Engineer: The target is a bacterial DUF4376 domain-containing protein, possibly just one domain of it.

Its sequence is: MSHVWTVQALDYAVSSGGKTNVVGTVHWRATKTQGDDIVEVYGTVGLADPGDTFIEWAKVTQADAIAWAKAALGSDEVTRLEASLDAQLTEKITPTTGSGRPWAA

The starting design, a 79-residue minibinder, is: QSLEEVFAAPFSDSADSPEARRRAARFAVADFRQFKAAEPGVSEKVARKYVSSVLRTQGISEADREALVDRVLEFLARQ

Here is the predicted structure of the unmutated complex.
């Protein structure tokens, strides 16, 4: 089983540091699946100025944006997020807590 | 058959505009193809949940979401 990262949106500055349409924020999503169950977490992360690694807007790929997001989050945070997905999926498959109203069952 | 015709067609109680539905569905088709490439064995249940979440983040109201998920997945199945 793997964690799948996708990008929901990129926010960009129209002009920054003499460049056009500079991506500054990644809206990311991460998911994990098993059988009929899926769990997800999503959030945002701000990027450092690109410097020599600038990619013009039309050439940015999802793989680029995911790599930027993971680098900006840092390996510890990526690990924590993926572990959170693992824990959420485990609880969904084998619940240890519940909620409800017995009179409305 | 045209993507535009399938995704723009109204529902009985459509809350979102044809253009909003068309834009979101186009996004969801492309996004799901990338997701499925990473997870080729996903169940139909997972596929529905995933596409529904994508449509929500693309601005599709709850009222239109389930029916638009049906259309997105039907379109993908024909491809």
């Amino acid at each position: 089983m793997s964690h799948v990262w996708t990008v929901q949106a990129l926010d960009y500055a129209v002009s920054s540091g003499g460049k056009t349409n500079v991506v500054g924020t990644v809206h990311w999503r991460a998911t994990k699946t098993q059988g009929d169950d899926i769990v997800e977490v999503y959030g945002t992360v701000g990027l450092a100025d690109p410097g020599d690694t600038f990619i013009e807007w039309a050439k940015v790929t999802q793989a680029d944006a995911i790599a930027w997001a993971k680098a900006a989050l840092g390996s510890d945070e990526v690990t924590r997020l993926e572990a959170s997905l693992d824990a959420q999926l485990t609880e969904k498959i084998t619940p240890t807590t519940g909620s409800g109203r017995p009179w409305a069952a | 058959q045209s993507l535009e015709e399938v995704f723009a067609a109204p529902f009985s109680d459509s809350a979102d505009s044809p253009e909003a539905r068309r834009r979101a569905a186009r996004f969801a088709v492309a996004d799901f193809r990338q997701f499925k490439a990473a997870e080729p064995g996903v169940s139909e249940k997972v596929a529905r949940k995933y596409v529904s979440s994508v449509l929500r983040t693309q601005g599709i109201s709850e009222a239109d979401r389930e029916a638009l998920v049906d259309r997105v997945l039907e379109f993908l199945a024909r491809q």

Where does it sit?

Analyst: Its second and third helices lie against the target's strands and adjoining loops. The site mixes nonpolar target residues, Val4 and Ile38, with polar and charged ones such as Thr6, Gln8, Arg29, Asp36 and Glu40. Every structure here is modelled, so each binding effect is a prediction rather than a measurement.

Engineer: Judge the binder variant with p.Phe27Val and p.Lys49Glu: does binding drop?

Analyst: No, predicted binding climbs sharply. In helix 3, Lys49 sits near the like-charged target Lys92; Glu49 makes a salt bridge there and still touches target Ile38. In helix 2, Val27 rests against target Gln8, which Phe27 only grazes. Relieving repulsion plausibly helps, but neither mutation is tested alone. Both carry forward in the incumbent, the best design so far.

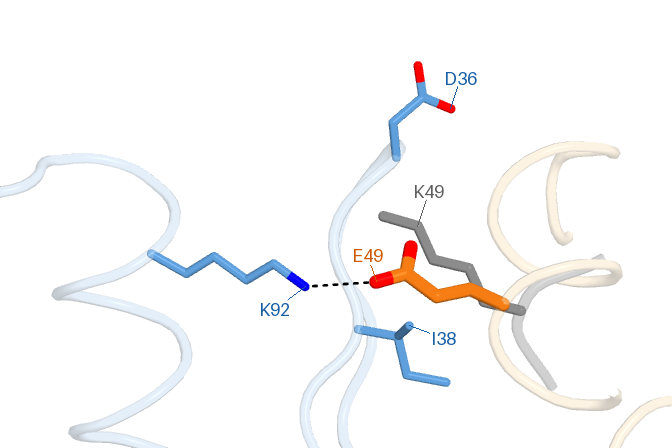
The p.Lys49Glu site, with the old side chain gray, the new one orange, and target Asp36, Ile38 and Lys92 blue. Throughout, dashed lines are the polar contacts of just the one model drawn; the discussion ignores those that don't recur across predictions.

Engineer: Say we add p.Glu39Lys and p.Lys45Tyr. Gain, loss, or no real change?

Analyst: A large predicted loss. The binder's loop residue Glu39 hydrogen-bonds to target Ser2 and touches Val4, while Lys45 in helix 3 bonds to the backbone of target Asp36. The variant cannot be placed reliably, so the blame stays unassigned.

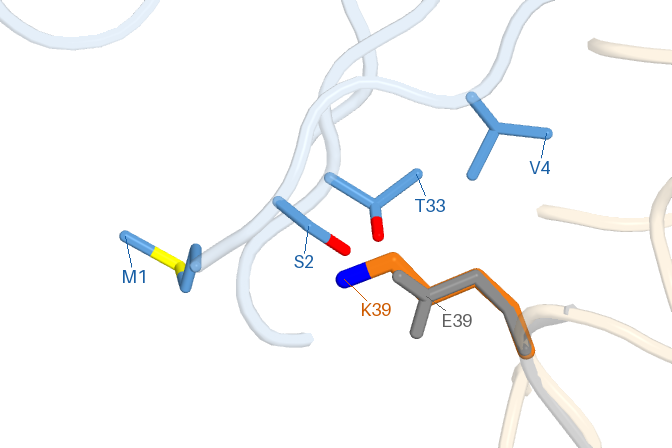
The p.Glu39Lys site with target Ser2, Val4 and Thr33.

Engineer: Characterise the effect of p.Val54Thr.

Analyst: Neutral: predicted binding is essentially unaltered. Val54 in helix 3 leans on target Arg29, and the similarly sized threonine hydrogen-bonds to it instead. Binder Asp31 and Tyr50 also gain polar links to that arginine, but Ser53 loses one, so the changes may offset each other. Val54 stays.

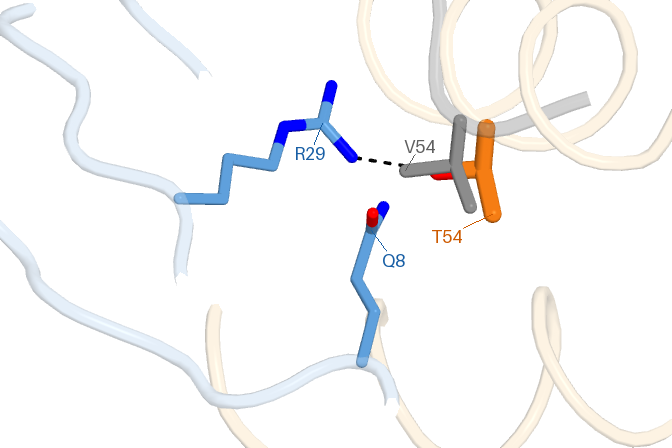
The p.Val54Thr site with target Gln8 and Arg29.

Engineer: Would a variant with p.Glu49Asp and p.Tyr50Phe outcompete the incumbent?

Analyst: No, it is expected to lose badly. In helix 3, Glu49 pairs with target Lys92, while Tyr50 hydrogen-bonds to target Thr6 and lies against Arg29, Thr31 and Ile38. One mutation shortens the acid and the other removes a hydroxyl. No dependable arrangement emerges, and this pair alone cannot show which matters.

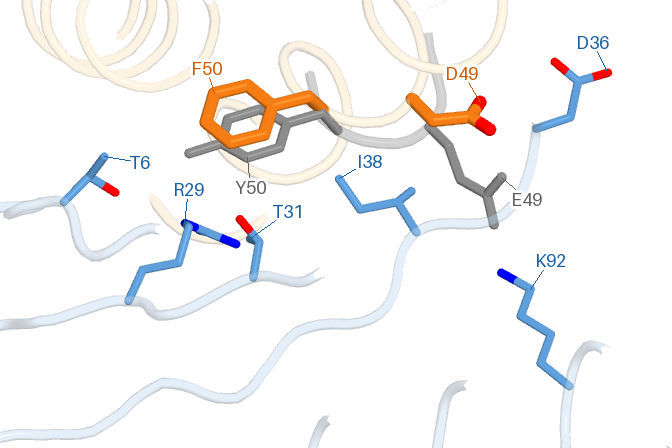
The p.Tyr50Phe and p.Glu49Asp sites with target Thr6, Arg29, Ile38 and Lys92.

Engineer: Can p.Asp31Glu be regarded as beneficial?

Analyst: Yes, it is predicted to be. Asp31 in helix 2 hydrogen-bonds to target Thr6 and Gln8. Glutamate keeps the Thr6 bond, lies against Gln8 and forms a salt bridge with target Arg29. Its extra methylene probably supplies the reach. This variant becomes the incumbent.

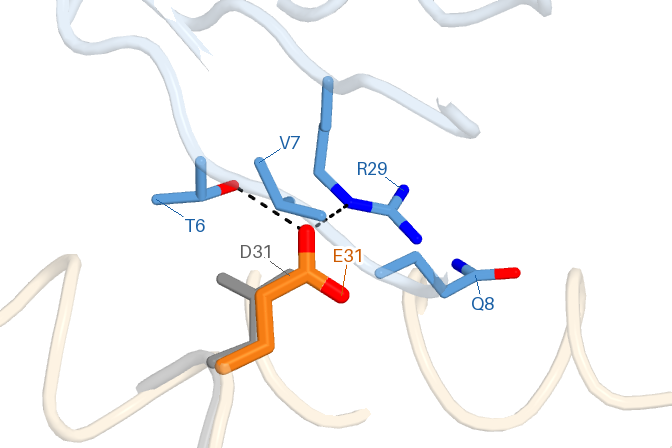
The p.Asp31Glu site with target Thr6, Gln8 and Arg29.

Engineer: Judge p.Glu31Phe with p.Glu39Gly: does binding drop?

Analyst: Yes, predicted binding drops steeply, with no trustworthy placement. Phenylalanine cannot reproduce Glu31's polar links to target Thr6 and Arg29, and glycine removes the side chain that meets target Val4. Either could be responsible.

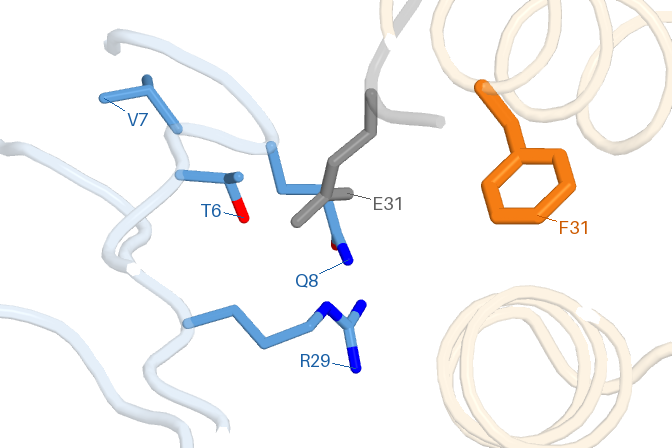
The p.Glu31Phe variant laid onto the earlier pose, with target Thr6, Gln8 and Arg29.

Engineer: Say we introduce p.Gln34Leu. Gain, loss, or no real change?

Analyst: A predicted loss. Gln34 in helix 2 hydrogen-bonds to target Gln62 and the backbone of target Val7. Leucine still touches Gln62 but makes neither bond, suggesting that packing alone cannot replace the amide.

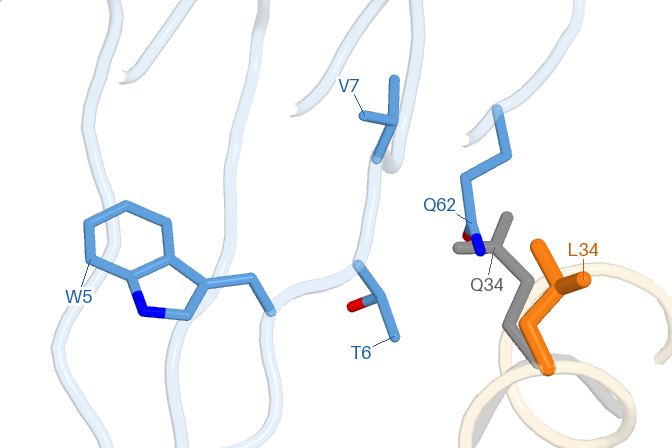
The p.Gln34Leu site with target Val7 and Gln62.

Engineer: Characterise the effect of p.Val46Ile.

Analyst: Neutral: modelled binding is about the same. Val46 in helix 3 nestles against target Thr33, Asp36 and Ile38. The larger isoleucine also reaches Asp37, but binder Tyr50 loses contact with Ile38. Extra bulk seems to buy nothing, so valine stays.

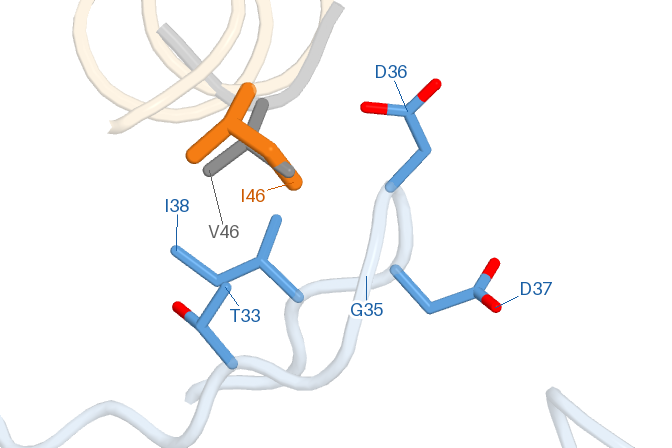
The p.Val46Ile site with target Thr33, Asp36, Asp37 and Ile38.

Engineer: Would p.Glu31Val with p.Gln34Phe outcompete the incumbent?

Analyst: No, it is predicted to fall far behind. The binder shifts, with Val31 only brushing target Thr6 and Gln62, and Phe34 settling on target Ile66. Both positions lose their polar bonds, a likely cause, though their shares cannot be separated.

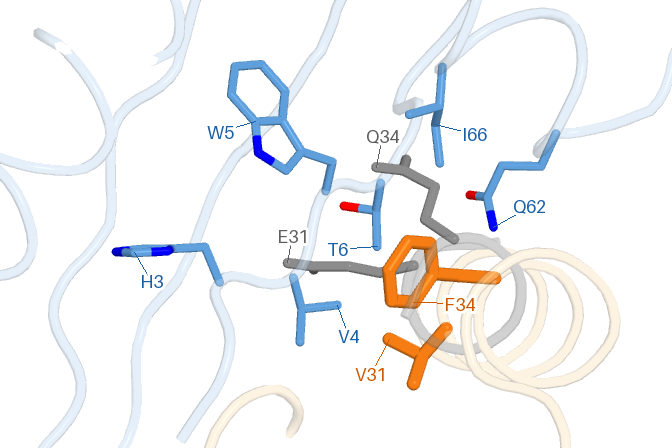
The p.Gln34Phe and p.Glu31Val sites, with the old binder laid onto the new pose, beside target Thr6, Gln62 and Ile66.

Engineer: Can p.Glu39Ala with p.Tyr50Glu be regarded as beneficial?

Analyst: No, the pair is predicted to be severely detrimental, and no convincing complex forms. Alanine trims the side chain beside target Val4, while glutamate puts a charge where a ring covers target Thr31 and Ile38. Lost packing at either place could explain it.

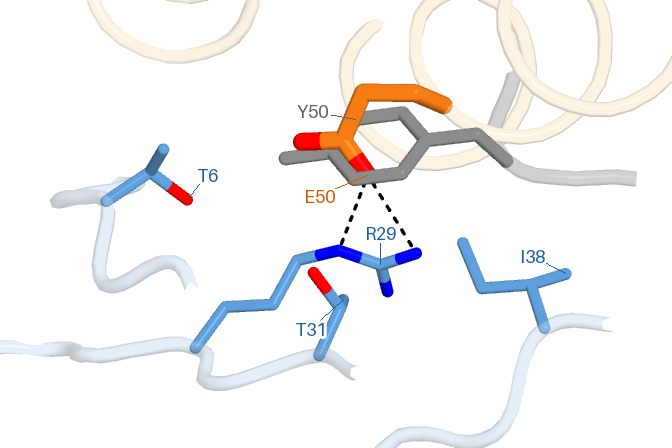
The p.Tyr50Glu site with target Thr6, Arg29, Thr31 and Ile38.

Engineer: Judge p.Tyr50His: does binding drop?

Analyst: Yes, computed binding drops a long way. Of tyrosine's target partners, Thr6, Arg29, Thr31 and Ile38, histidine keeps only Ile38. The salt bridge from binder Arg56 to target Glu40 also disappears. A smaller, more polar ring apparently covers this patch poorly.

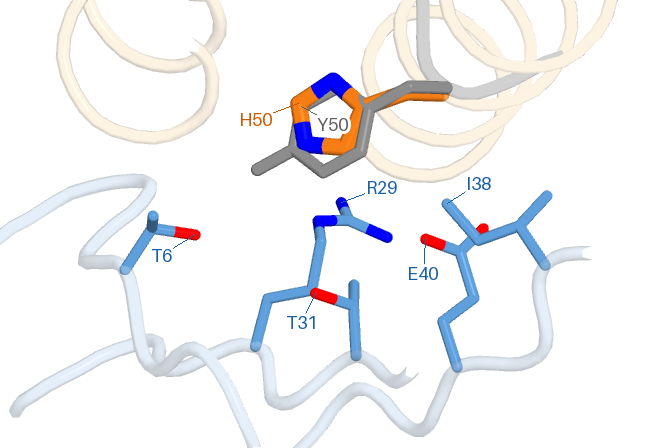
The p.Tyr50His site with target Thr6, Arg29, Thr31, Ile38 and Glu40.

Engineer: Say we make p.Ser43Gln. Gain, loss, or no real change?

Analyst: A large predicted loss. Ser43, in the binder loop before helix 3, hydrogen-bonds to target Asp36. Glutamine may be too long for that close approach, but the variant has no reliable structure to confirm it.

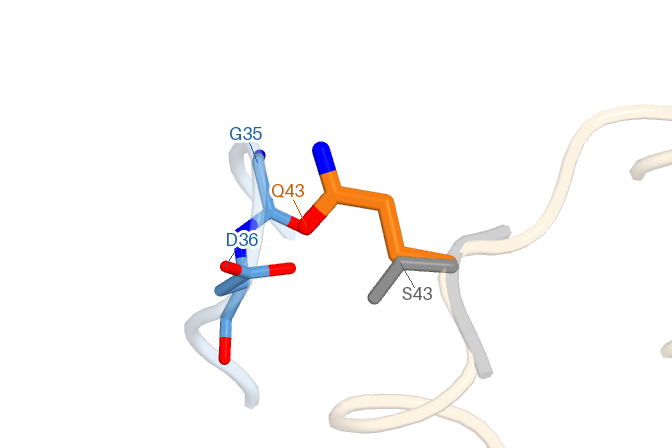
The p.Ser43Gln variant laid onto the earlier pose, with target Gly35 and Asp36.

Engineer: Characterise p.Tyr50Glu together with p.Gln58Tyr.

Analyst: Unfavourable: predicted binding suffers greatly, and the binder's position becomes uncertain. The ring at 50 goes, as does the helix 3 amide that hydrogen-bonds to target Gln8. Both Glu50 variants fare badly, which casts suspicion on it, although each carries another mutation.

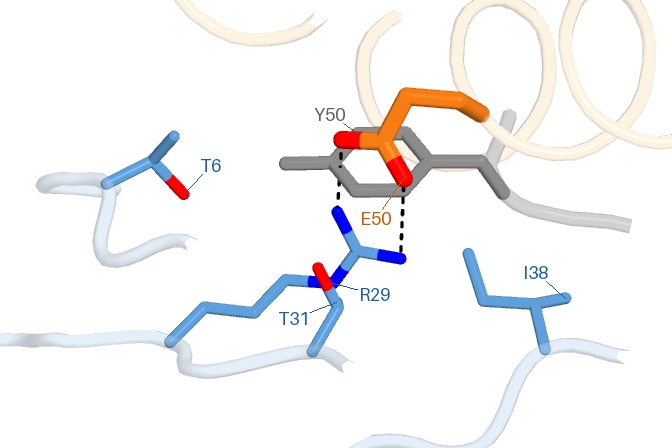
The p.Tyr50Glu site beside target Thr6, Arg29, Thr31 and Ile38.

Engineer: Would p.Val42His outcompete the incumbent?

Analyst: Plausibly not; they are modelled as evenly matched. Neither residue at this loop position touches the target consistently, which may explain the tolerance. Val42 stays.

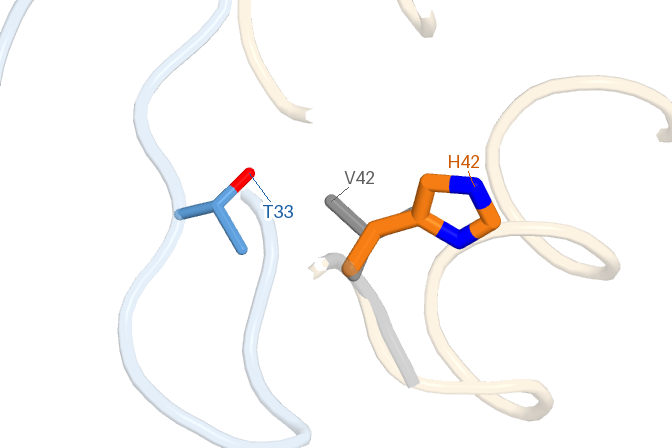
The p.Val42His site with target Thr33.

Engineer: Can p.Phe35Glu with p.Arg56Phe be regarded as beneficial?

Analyst: No, it is expected to be highly detrimental. Phe35 in helix 2 covers the nonpolar target residues Val4 and Ile38, and Arg56 in helix 3 pairs with target Glu40. The variant puts charge at the greasy contact and removes it from the salt bridge. With no credible placement, either mismatch could be at fault.

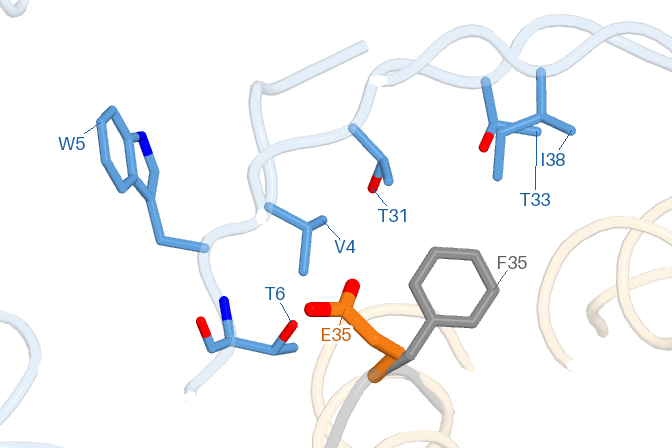
The p.Phe35Glu variant laid onto the earlier pose, with target Val4 and Ile38.

Engineer: Judge p.Tyr50Phe alone: does binding drop?

Analyst: No, predicted binding climbs. Phenylalanine gives up the hydrogen bond to target Thr6 but rests against it, keeping Arg29, Thr31 and Ile38. Binder Glu31 and Gln34 also gain contact with target Val7. The ring, then, seems to matter more than the hydroxyl. This points to p.Glu49Asp in the earlier paired loss, although that variant also lacks Glu31. Phe50 joins the incumbent.

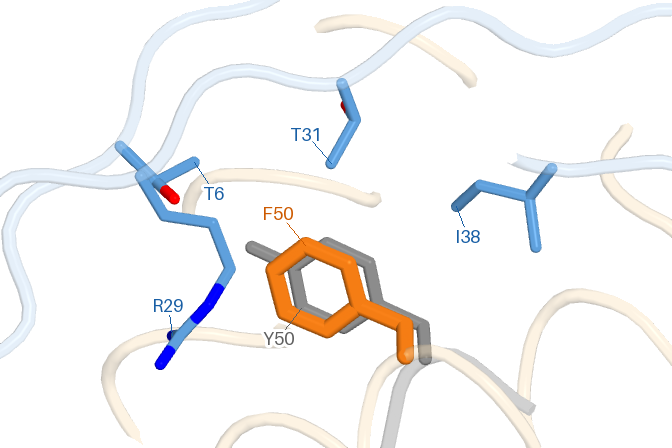
The p.Tyr50Phe site with target Thr6, Arg29, Thr31 and Ile38.

Engineer: Say we introduce p.Val46Ala. Gain, loss, or no real change?

Analyst: No real change is predicted. Alanine only skims target Thr33, Asp36 and Ile38, where valine sits snugly, and binder Lys45 loses its bond to Asp36. New hydrogen bonds from binder Ser43 to the target Gly35 backbone and from Gln58 to target Gln8 may compensate. Val46 stays.

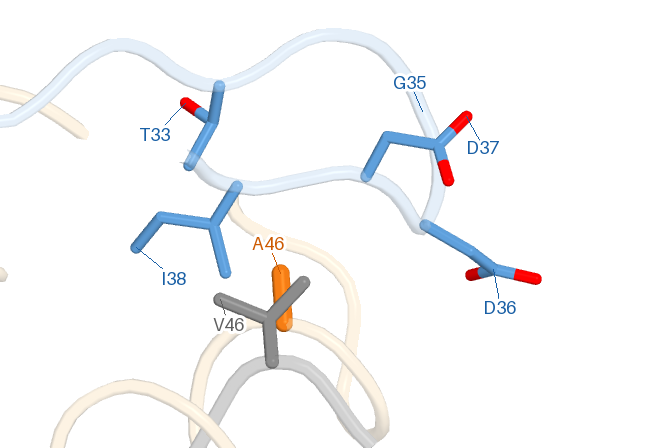
The p.Val46Ala site with target Thr33, Gly35, Asp36 and Ile38.

Engineer: Characterise p.Gln34Leu together with p.Gln58Arg.

Analyst: Unfavourable: predicted binding suffers. Arg58 adds a hydrogen bond to target Gln8, and binder Arg56 gains one to target Tyr42, but Leu34 again forfeits the bonds to target Val7 and Gln62. Leucine also loses alone, so it is the likelier cause.

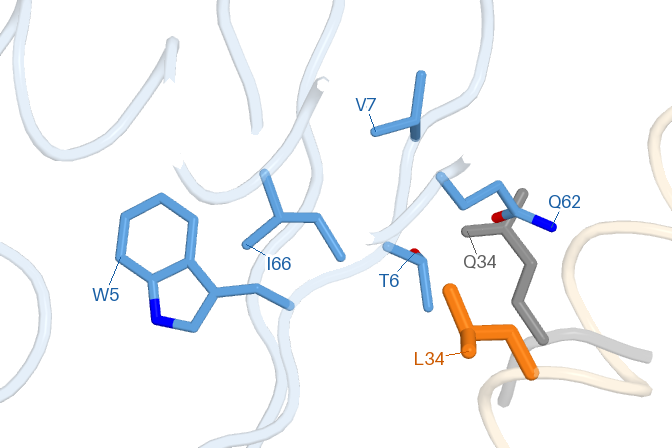
The p.Gln34Leu site with target Thr6, Val7 and Gln62.

Engineer: Which design is best overall?

Analyst: The one carrying p.Phe27Val, p.Asp31Glu, p.Lys49Glu and p.Tyr50Phe. It is predicted to bind far better than the start, with a confidently modelled interface.

Its sequence is: QSLEEVFAAPFSDSADSPEARRRAARVAVAEFRQFKAAEPGVSEKVAREFVSSVLRTQGISEADREALVDRVLEFLARQ

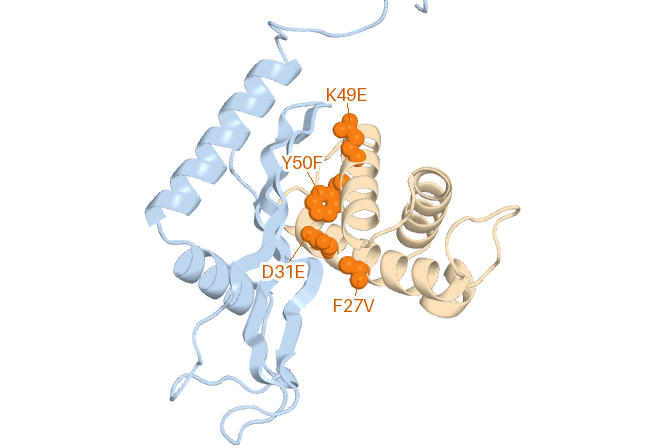
The whole final complex, with the target pale blue, the binder pale orange, and side chains that differ from the start as orange spheres.

Engineer: What does this target want from a binder?

Analyst: The predictions favour a nonpolar centre flanked by well-matched polar groups. Single mutations give the clearest evidence: phenylalanine at binder position 50 over target Thr6, Arg29, Thr31 and Ile38; glutamate at 31 reaching target Arg29; glutamine at 34 bonding to target Val7 and Gln62; and a small serine at 43 beside target Asp36.

Paired mutations give less certain support to glutamate at 49 facing target Lys92, valine at 27 beside target Gln8, phenylalanine at 35 over target Val4 and Ile38, and arginine at 56 facing target Glu40. Every variant replacing binder Glu39 fares badly, though none isolates it. Binder positions 42, 46 and 54 tolerate the substitutions tried.

The predictions argue against histidine, and probably an acid, at 50, nonpolar replacements at 34 and probably 31, glutamine at 43, and, more tentatively, a positive charge or shortened acid at 49.